User: What are the starting sequences, and how does the binder sit?

Model: The target is an AsnC/Lrp ligand binding domain-containing transcription regulator from unclassified Candidatus Bathyarchaeota: MTVAYVLAKVEAGKDEEVLKEVKKISGVQYAVPTYGMFDLHVEASFDTMDELDQFVFEKIRRIHGIRETVTLVAFRGI

The starting nanobody is: QVQLVESGGGLAQAGGSLRLSCAASGRIDDSYVMAWFRQPPGKEREFVAAGLWIVGGTYYADSVKGRFTISRDNAKNTVYLQMNSLKPEDTAVYYCAADRIDHEIRLDEADYWGQGTQVTVSS

Structure prediction before any mutation:
């Protein structure tokens, strides 16, 4: 089981739209608004590194309104 | 260049507590993420906890949420793992790791690792 913790900056006025789109992505366990340097915190889990790579590089970055991300990736065991 | 040294491991009873320390030689500031990993006997090394200090973020594996706490003492250049409500399945070698913050940080492939400290929890 591989986990991604994603912190995202979101364009002003797009917070609700982005949150809604992120929650649709397969593997997302939760997504919540944050305050401070980032606007959104996402936790997602995957069985394979290929699925995680698709999430990080294809699915999350294609969402309109996401500007920047910092992603922590780790193996979490079973 | 950073060197990490873990300490505080040992023998504990189930339900007990231990605090692990990770002392860094060299400056570890908010531009680093710090993490704890563990390797149970005969198993792969697995993620335990991480601190992303620049945003005050802490992250935990589901198996340790509510029992373990990662923290930092800037004055001592040291990261801690407070382990409460210990279980026999927490038995492992615990490793401290550090990497510089970037757009993607693969914590399992961090640049700096300590030597590990053994934690043994008996029933």
């Amino acid at each position: 089981m591989t986990v991604a913790y994603v912190l995202a900056k979101v364009e002003a006025g797009k917070d609700e739209e982005v949150l809604k789109e992120v929650k649709k992505i397969s593997g997302v366990q939760y997504a919540v608004p944050t305050y401070g340097m980032f606007d959104l915190h996402v936790e997602a889990s995957f069985d394979t590194m290929d699925e995680l790579d698709q999430f990080v590089f294809e699915k999350i970055r294609r969402i309109h309104g996401i500007r920047e991300t910092v992603t922590l990736v780790a193996f979490r065991g079973i | 260049q950073v060197q990490l040294v873990e300490s505080g491991g040992g023998l504990a009873q189930a339900g007990g507590s231990l605090r692990l320390s990770c002392a860094a030689s060299g400056r570890i500031d908010d531009s680093y993420v710090m993490a704890w990993f563990r390797q149970p006997p005969g198993k792969e090394r697995e993620f335990v906890a991480a601190g992303l200090w620049i945003v005050g973020g802490t992250y935990y594996a589901d198996s340790v949420k509510g029992r373990f706490t990662i923290s930092r003492d800037n004055a001592k250049n040291t990261v801690y793992l407070q382990m409460n409500s210990l279980k026999p399945e927490d038995t492992a070698v615990y490793y401290c790791a550090a990497d510089r913050i970037d757009h993607e940080i693969r914590l399992d492939e961090a640049d700096y690792w300590g030597q590990g400290t053994q934690v043994t929890v008996s029933s």

All structures and outcomes here are computed, not measured. Numbering is sequential along each chain, without antibody conventions.

The binder's CDR3 runs along a target strand, pairing backbones with Thr71 and Val73. Its CDR2 covers target Met37, Phe38 and Leu72, while its framework meets target Tyr5 and Phe75 and forms salt bridges with Glu43 and Arg76.

User: What happens with binder leucine 52 to alanine, valine 55 to leucine and leucine 107 to isoleucine?

Model: Predicted affinity decreases sharply, and no reliable pose emerges. Originally, CDR2's Leu52 grazes target Leu7 and Val70, Val55 rests on target Met37 and Phe38, and CDR3's Leu107 pairs backbones with target Val73. No single change can be blamed.

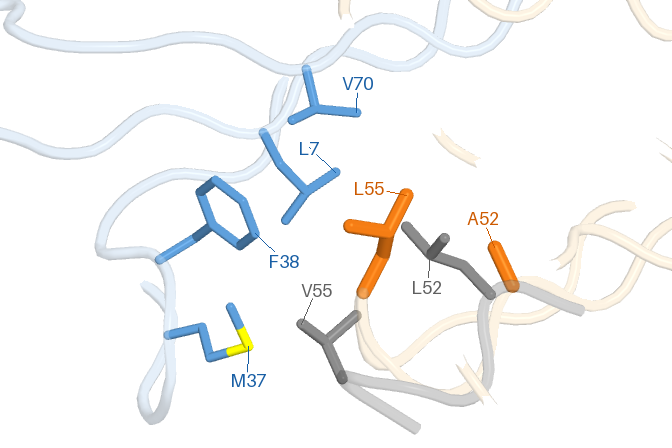
Valine 55 to leucine and leucine 52 to alanine near target Leu7, Met37, Phe38 and Val70, with old side chains gray, new ones orange and target residues blue. The close-ups each come from a single predicted structure, whose polar contacts are dashed; the text counts only contacts that most of the models share.

User: And glutamate 104 to tyrosine, in CDR3?

Model: This variant outperforms the start in silico and becomes the baseline. The glutamate touches target Phe57 and Val73 but sits near Asp53, a like charge. Tyrosine hydrogen-bonds to that aspartate and adds packing on target Val56 and Thr71. Replacing repulsion with a hydrogen bond probably helps, even though binder Glu44, Ala61 and Leu107 lose packing.

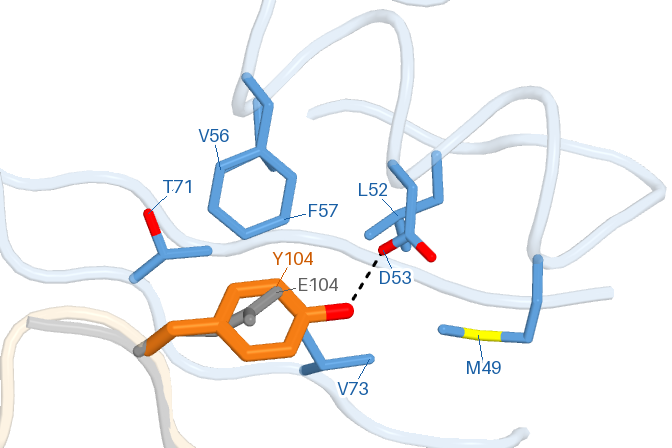
Glutamate 104 to tyrosine amid target Asp53, Val56, Phe57, Thr71 and Val73.

User: What about tyrosine 59 to phenylalanine, isoleucine 101 to methionine and isoleucine 105 to tyrosine?

Model: They are computed to be highly unfavorable, leaving no trustworthy pose. In the baseline, CDR2's Tyr59 lies against target Tyr5, His41 and Leu72. In CDR3, Ile101 skims target Val70, and Ile105 pairs with the strand while covering target Leu72. A ring might crowd that spot, but the effects cannot be separated.

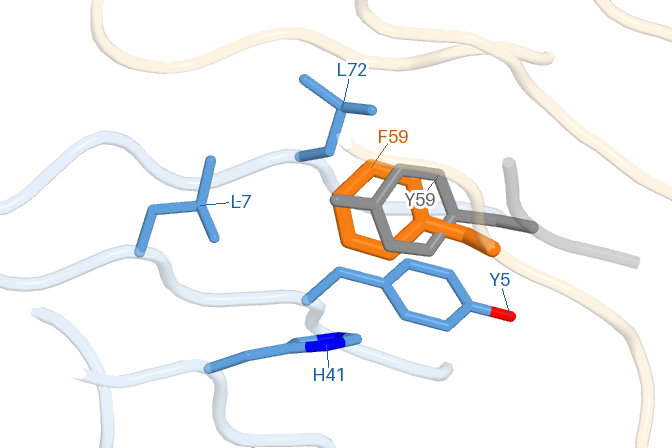
Tyrosine 59 to phenylalanine beside target Tyr5, Leu7, His41 and Leu72.

User: How does leucine 52 to glutamate fare?

Model: It is predicted to be neutral, so the baseline stays. Leucine here packs against target Leu7 and Leu72, whereas glutamate only brushes them, and binder Ile54 gains contact with target Phe38. The leucine's packing may contribute little, or the new contact may compensate.

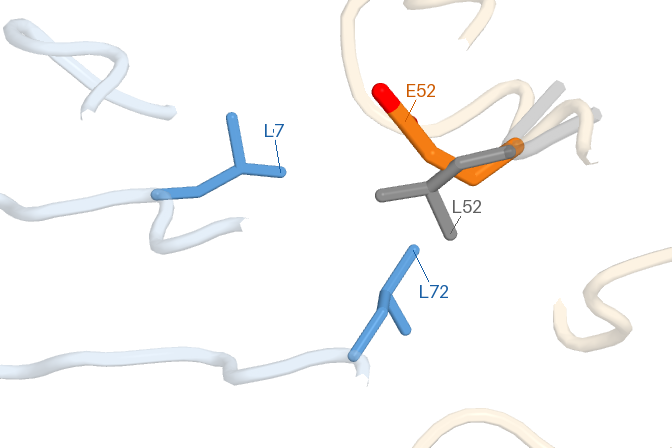
Leucine 52 to glutamate near target Leu7 and Leu72.

User: Suppose CDR2 takes leucine 52 to phenylalanine, valine 55 to isoleucine and glycine 57 to leucine?

Model: The variant underperforms badly in silico. Phe52 keeps the leucine's contacts and adds target Val70. Ile55 stays on target Met37 and Phe38 and reaches Leu7, as does Leu57, where glycine has no steady contact. These gains do not explain the result, though added bulk or the loss of a flexible glycine could strain the loop.

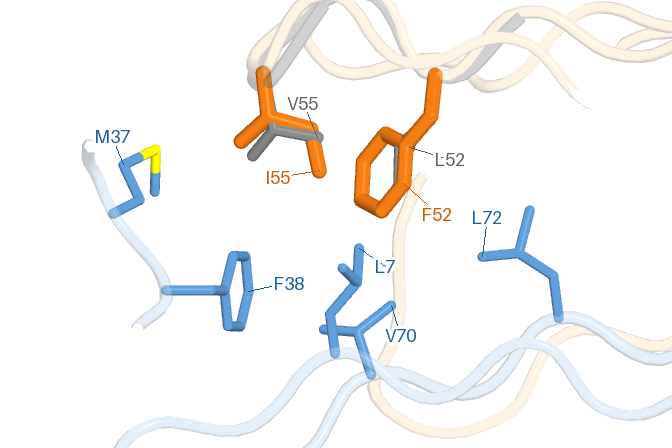
Valine 55 to isoleucine and leucine 52 to phenylalanine near target Leu7, Met37, Phe38, Val70 and Leu72.

User: What does tyrosine 104 to histidine do?

Model: It is predicted to destabilize the complex greatly, with no dependable pose. Histidine can also form hydrogen bonds, but its smaller ring may be unable to reach target Asp53 while covering Val56 and Phe57.

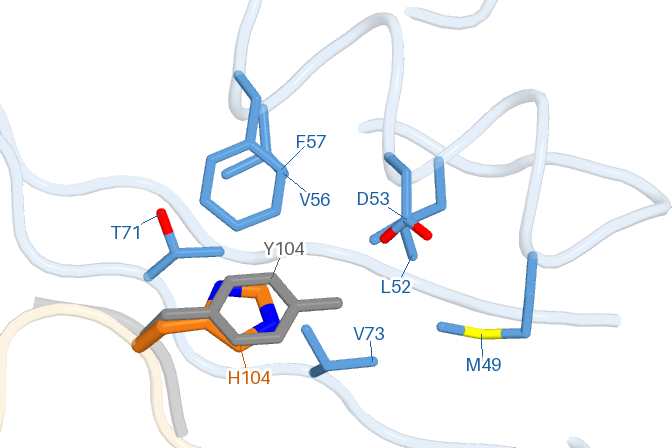
Tyrosine 104 to histidine beside target Asp53, Val56 and Phe57.

User: And tyrosine 59 to isoleucine, isoleucine 101 to tryptophan and isoleucine 105 to tryptophan?

Model: Predicted affinity decreases steeply, and the binder finds no clear placement. The variant removes the ring lying on target Tyr5 and His41 and puts bulky side chains where isoleucines meet target Val70 and Leu72. Either lost packing or crowding could be responsible.

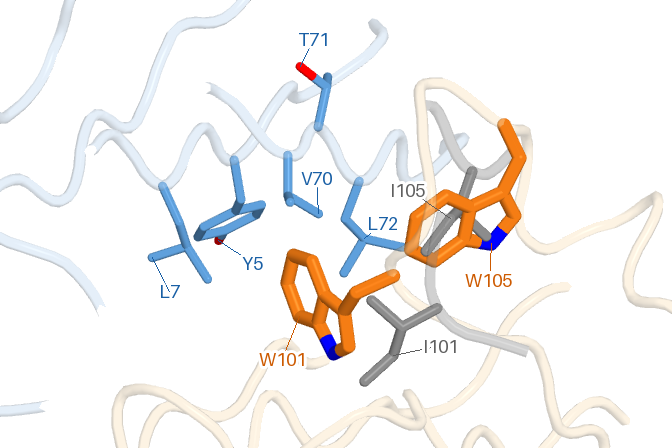
Isoleucine 105 to tryptophan and isoleucine 101 to tryptophan near target Val70, Thr71 and Leu72.

User: What about tyrosine 104 to tryptophan?

Model: It is predicted to be severely deleterious and yields no convincing pose. Tryptophan is wider and lacks tyrosine's hydroxyl, so it may fit poorly between the target's helix and strand or miss Asp53. Aromatic character alone seems insufficient.

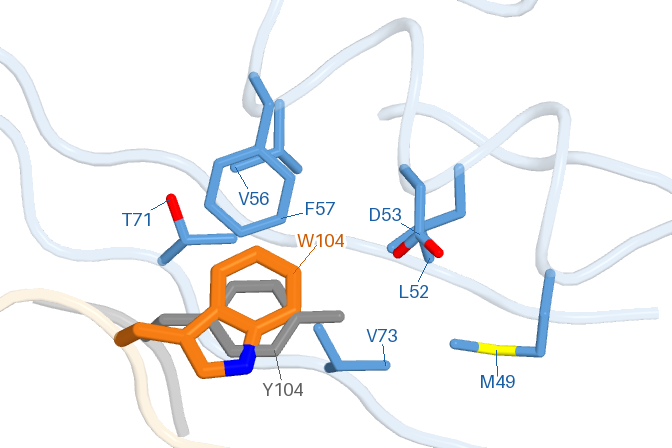
Tyrosine 104 to tryptophan amid target Asp53, Val56, Phe57, Thr71 and Val73.

User: How about valine 55 to methionine?

Model: Predicted affinity is essentially unchanged, and the baseline stands. Methionine keeps valine's contact with target Phe38 but loses Met37, while binder Val33, Leu52 and Ile54 also shed packing. This target loop appears to tolerate some rearrangement.

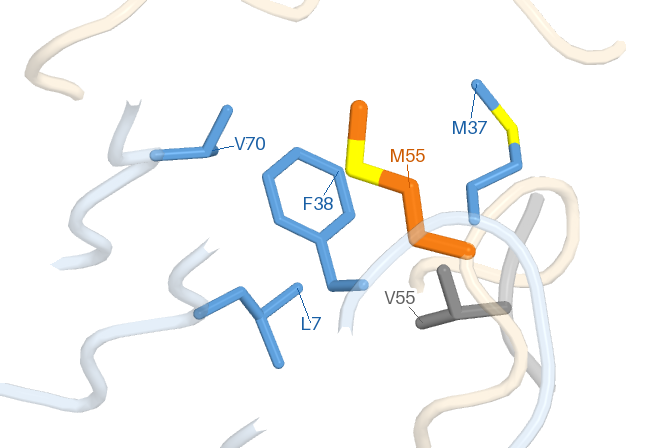
Valine 55 to methionine beside target Met37 and Phe38.

User: And tyrosine 59 to aspartate?

Model: That change is computed to be strongly unfavorable, with no credible pose. The tyrosine spans target Tyr5, His41 and Leu72. A short, charged side chain probably cannot cover that largely nonpolar surface and would be costly to bury.

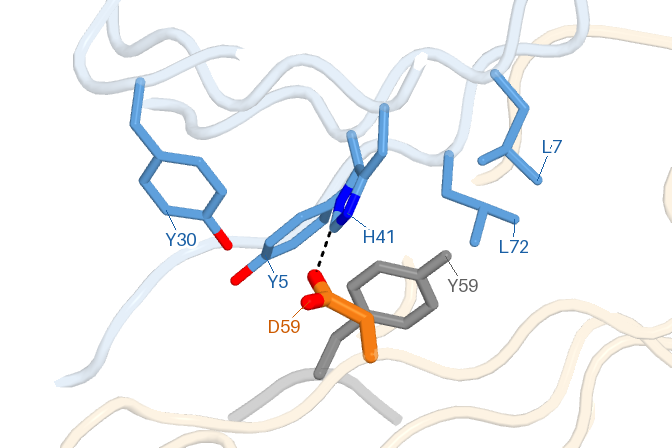
Tyrosine 59 to aspartate near target Tyr5, His41 and Leu72.

User: What if CDR3 takes aspartate 102 to threonine, aspartate 108 to asparagine and glutamate 109 to lysine?

Model: Predicted affinity increases, and this variant becomes the baseline. Position 102 still just grazes target Val70, and 109 has no steady contact before or after. Where Asp108 only brushes target Val73, Asn108 packs on Ala74 and Phe75 and hydrogen-bonds to the latter's backbone, as the aspartate does in the starting design. Binder Glu46, Ala61 and Leu107 regain packing on target Phe75, Arg76 and Ala74, respectively. Better seating or reduced negative charge may help, but no change earns the credit alone.

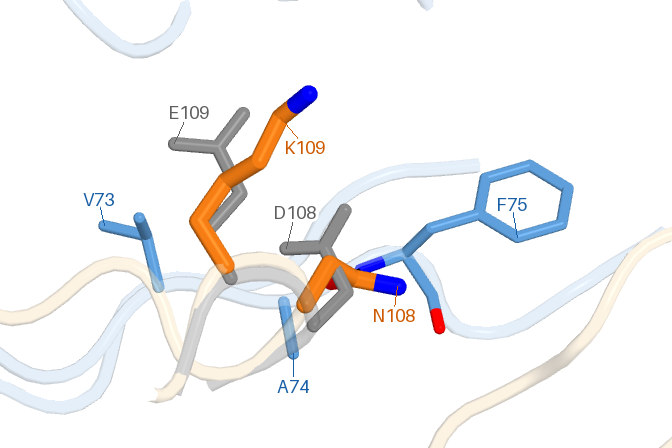
Aspartate 108 to asparagine and glutamate 109 to lysine near target Val73, Ala74 and Phe75.

User: What comes of histidine 103 to phenylalanine, also in CDR3?

Model: It underperforms the baseline in silico. Backbone pairing with target Thr71 survives, but histidine's hydrogen bond to the backbone of target Thr69 disappears. Phenylalanine has no ring nitrogen to make that bond, which likely explains the cost.

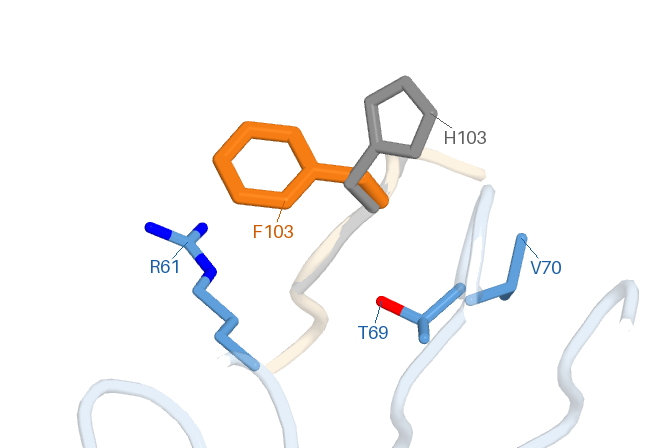
Histidine 103 to phenylalanine near target Arg61, Thr69 and Val70.

User: And asparagine 108 to glutamate?

Model: This is predicted to be deleterious. Glutamate loses the hydrogen bond to target Phe75 and only skims the strand, while binder Glu46 and Ala61 lose their packing. A longer, charged side chain seems to seat less well here.

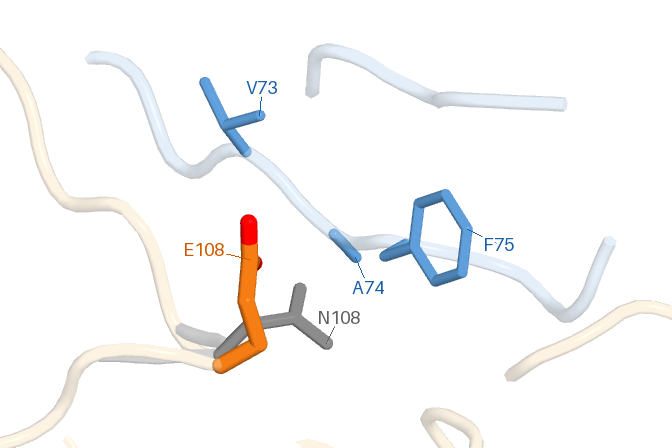
Asparagine 108 to glutamate beside target Val73, Ala74 and Phe75.

User: How does arginine 106 to tyrosine, in CDR3, compare?

Model: It is computed to be neutral and is not carried forward. Arginine packs on target Val73, and tyrosine adds Ala74. The arginine's starting salt bridge with target Asp53 is already absent in this baseline, which may be why its charge is dispensable.

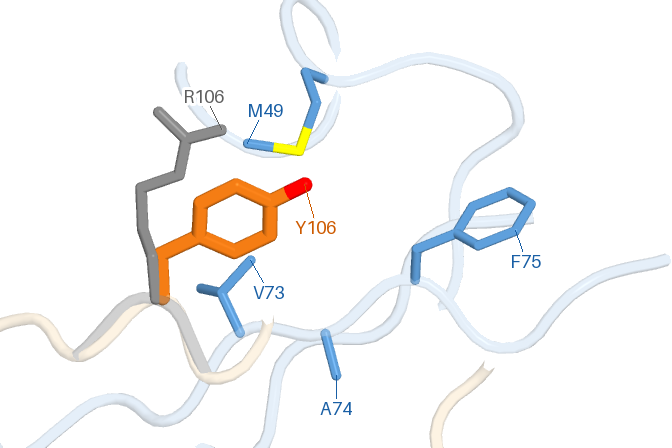
Arginine 106 to tyrosine near target Met49, Val73, Ala74 and Phe75.

User: What about threonine 102 to phenylalanine, tyrosine 104 to glutamine and asparagine 108 to glutamate?

Model: Together they are predicted to destabilize the complex severely, and no pose is reliable. The variant adds bulk near target Val70, removes the ring on target Val56 and Phe57, and includes a glutamate that is unfavorable alone. Each change's share is unclear.

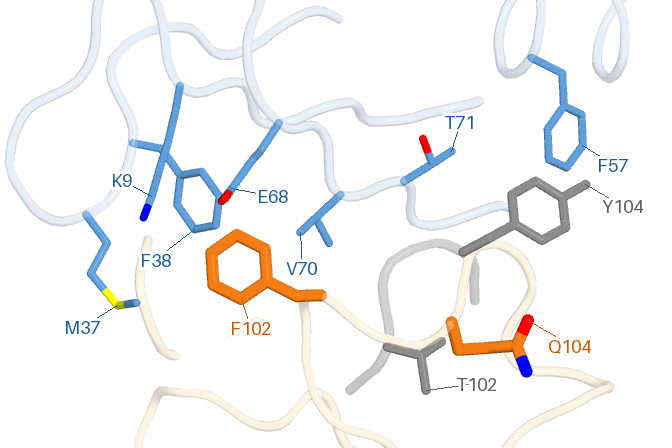
Tyrosine 104 to glutamine and threonine 102 to phenylalanine near target Phe38, Phe57, Val70 and Thr71.

User: And isoleucine 101 to valine, tyrosine 104 to leucine and asparagine 108 to valine?

Model: The variant underperforms by a wide margin in silico. Val101 loses the light touch on target Val70. Leu104 still packs on target Val56, Phe57 and Thr71 but gives up Val73 and the bond to Asp53. Val108 merely grazes target Phe75, and binder Glu46, Ala61 and Leu107 lose packing. Nonpolar side chains cannot supply the lost hydrogen bonds, which plausibly contributes.

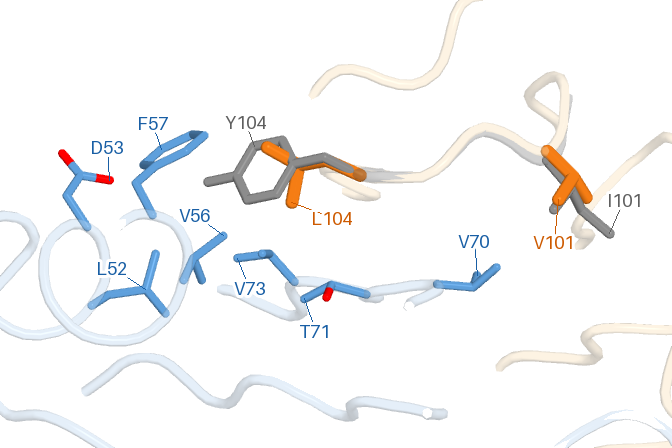
Tyrosine 104 to leucine and isoleucine 101 to valine near target Asp53, Val56, Phe57 and Val70.

User: Which design is best overall?

Model: The one combining glutamate 104 to tyrosine, aspartate 102 to threonine, aspartate 108 to asparagine and glutamate 109 to lysine. It far outperforms the start in silico, with moderate confidence in its predicted interface.

Its sequence is: QVQLVESGGGLAQAGGSLRLSCAASGRIDDSYVMAWFRQPPGKEREFVAAGLWIVGGTYYADSVKGRFTISRDNAKNTVYLQMNSLKPEDTAVYYCAADRITHYIRLNKADYWGQGTQVTVSS

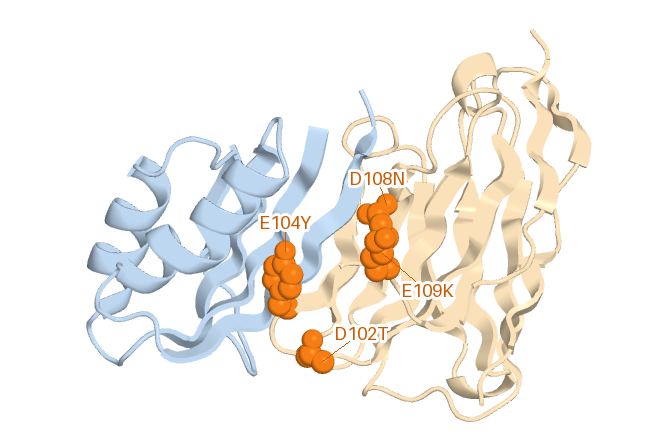
The whole final complex, with the target pale blue, the binder pale orange and side chains that differ from the start as orange spheres.

User: So what does this target want from a binder?

Model: The predictions favor a CDR3 that pairs with the target strand at Thr71 and Val73, supported by well-fitted side chains. At binder position 104 they favor tyrosine, which bonds to target Asp53 while covering Val56 and Phe57. They also favor histidine at 103 for the target's Thr69 backbone, a short polar residue such as asparagine at 108 for its Phe75 backbone, and tyrosine at 59 over its Tyr5, His41 and Leu72. The framework's Phe47 packing and Asp62 and Lys65 salt bridges appear in both starting and final designs, but are untested.

Binder positions 52, 55 and 106 each tolerate a substitution without predicted gain. The predictions argue against glutamate, histidine or tryptophan at 104, aspartate at 59, phenylalanine at 103 and glutamate at 108. Combinations that enlarge CDR2 or residues 101 and 105 also fare poorly, even when, as in CDR2, they add contacts.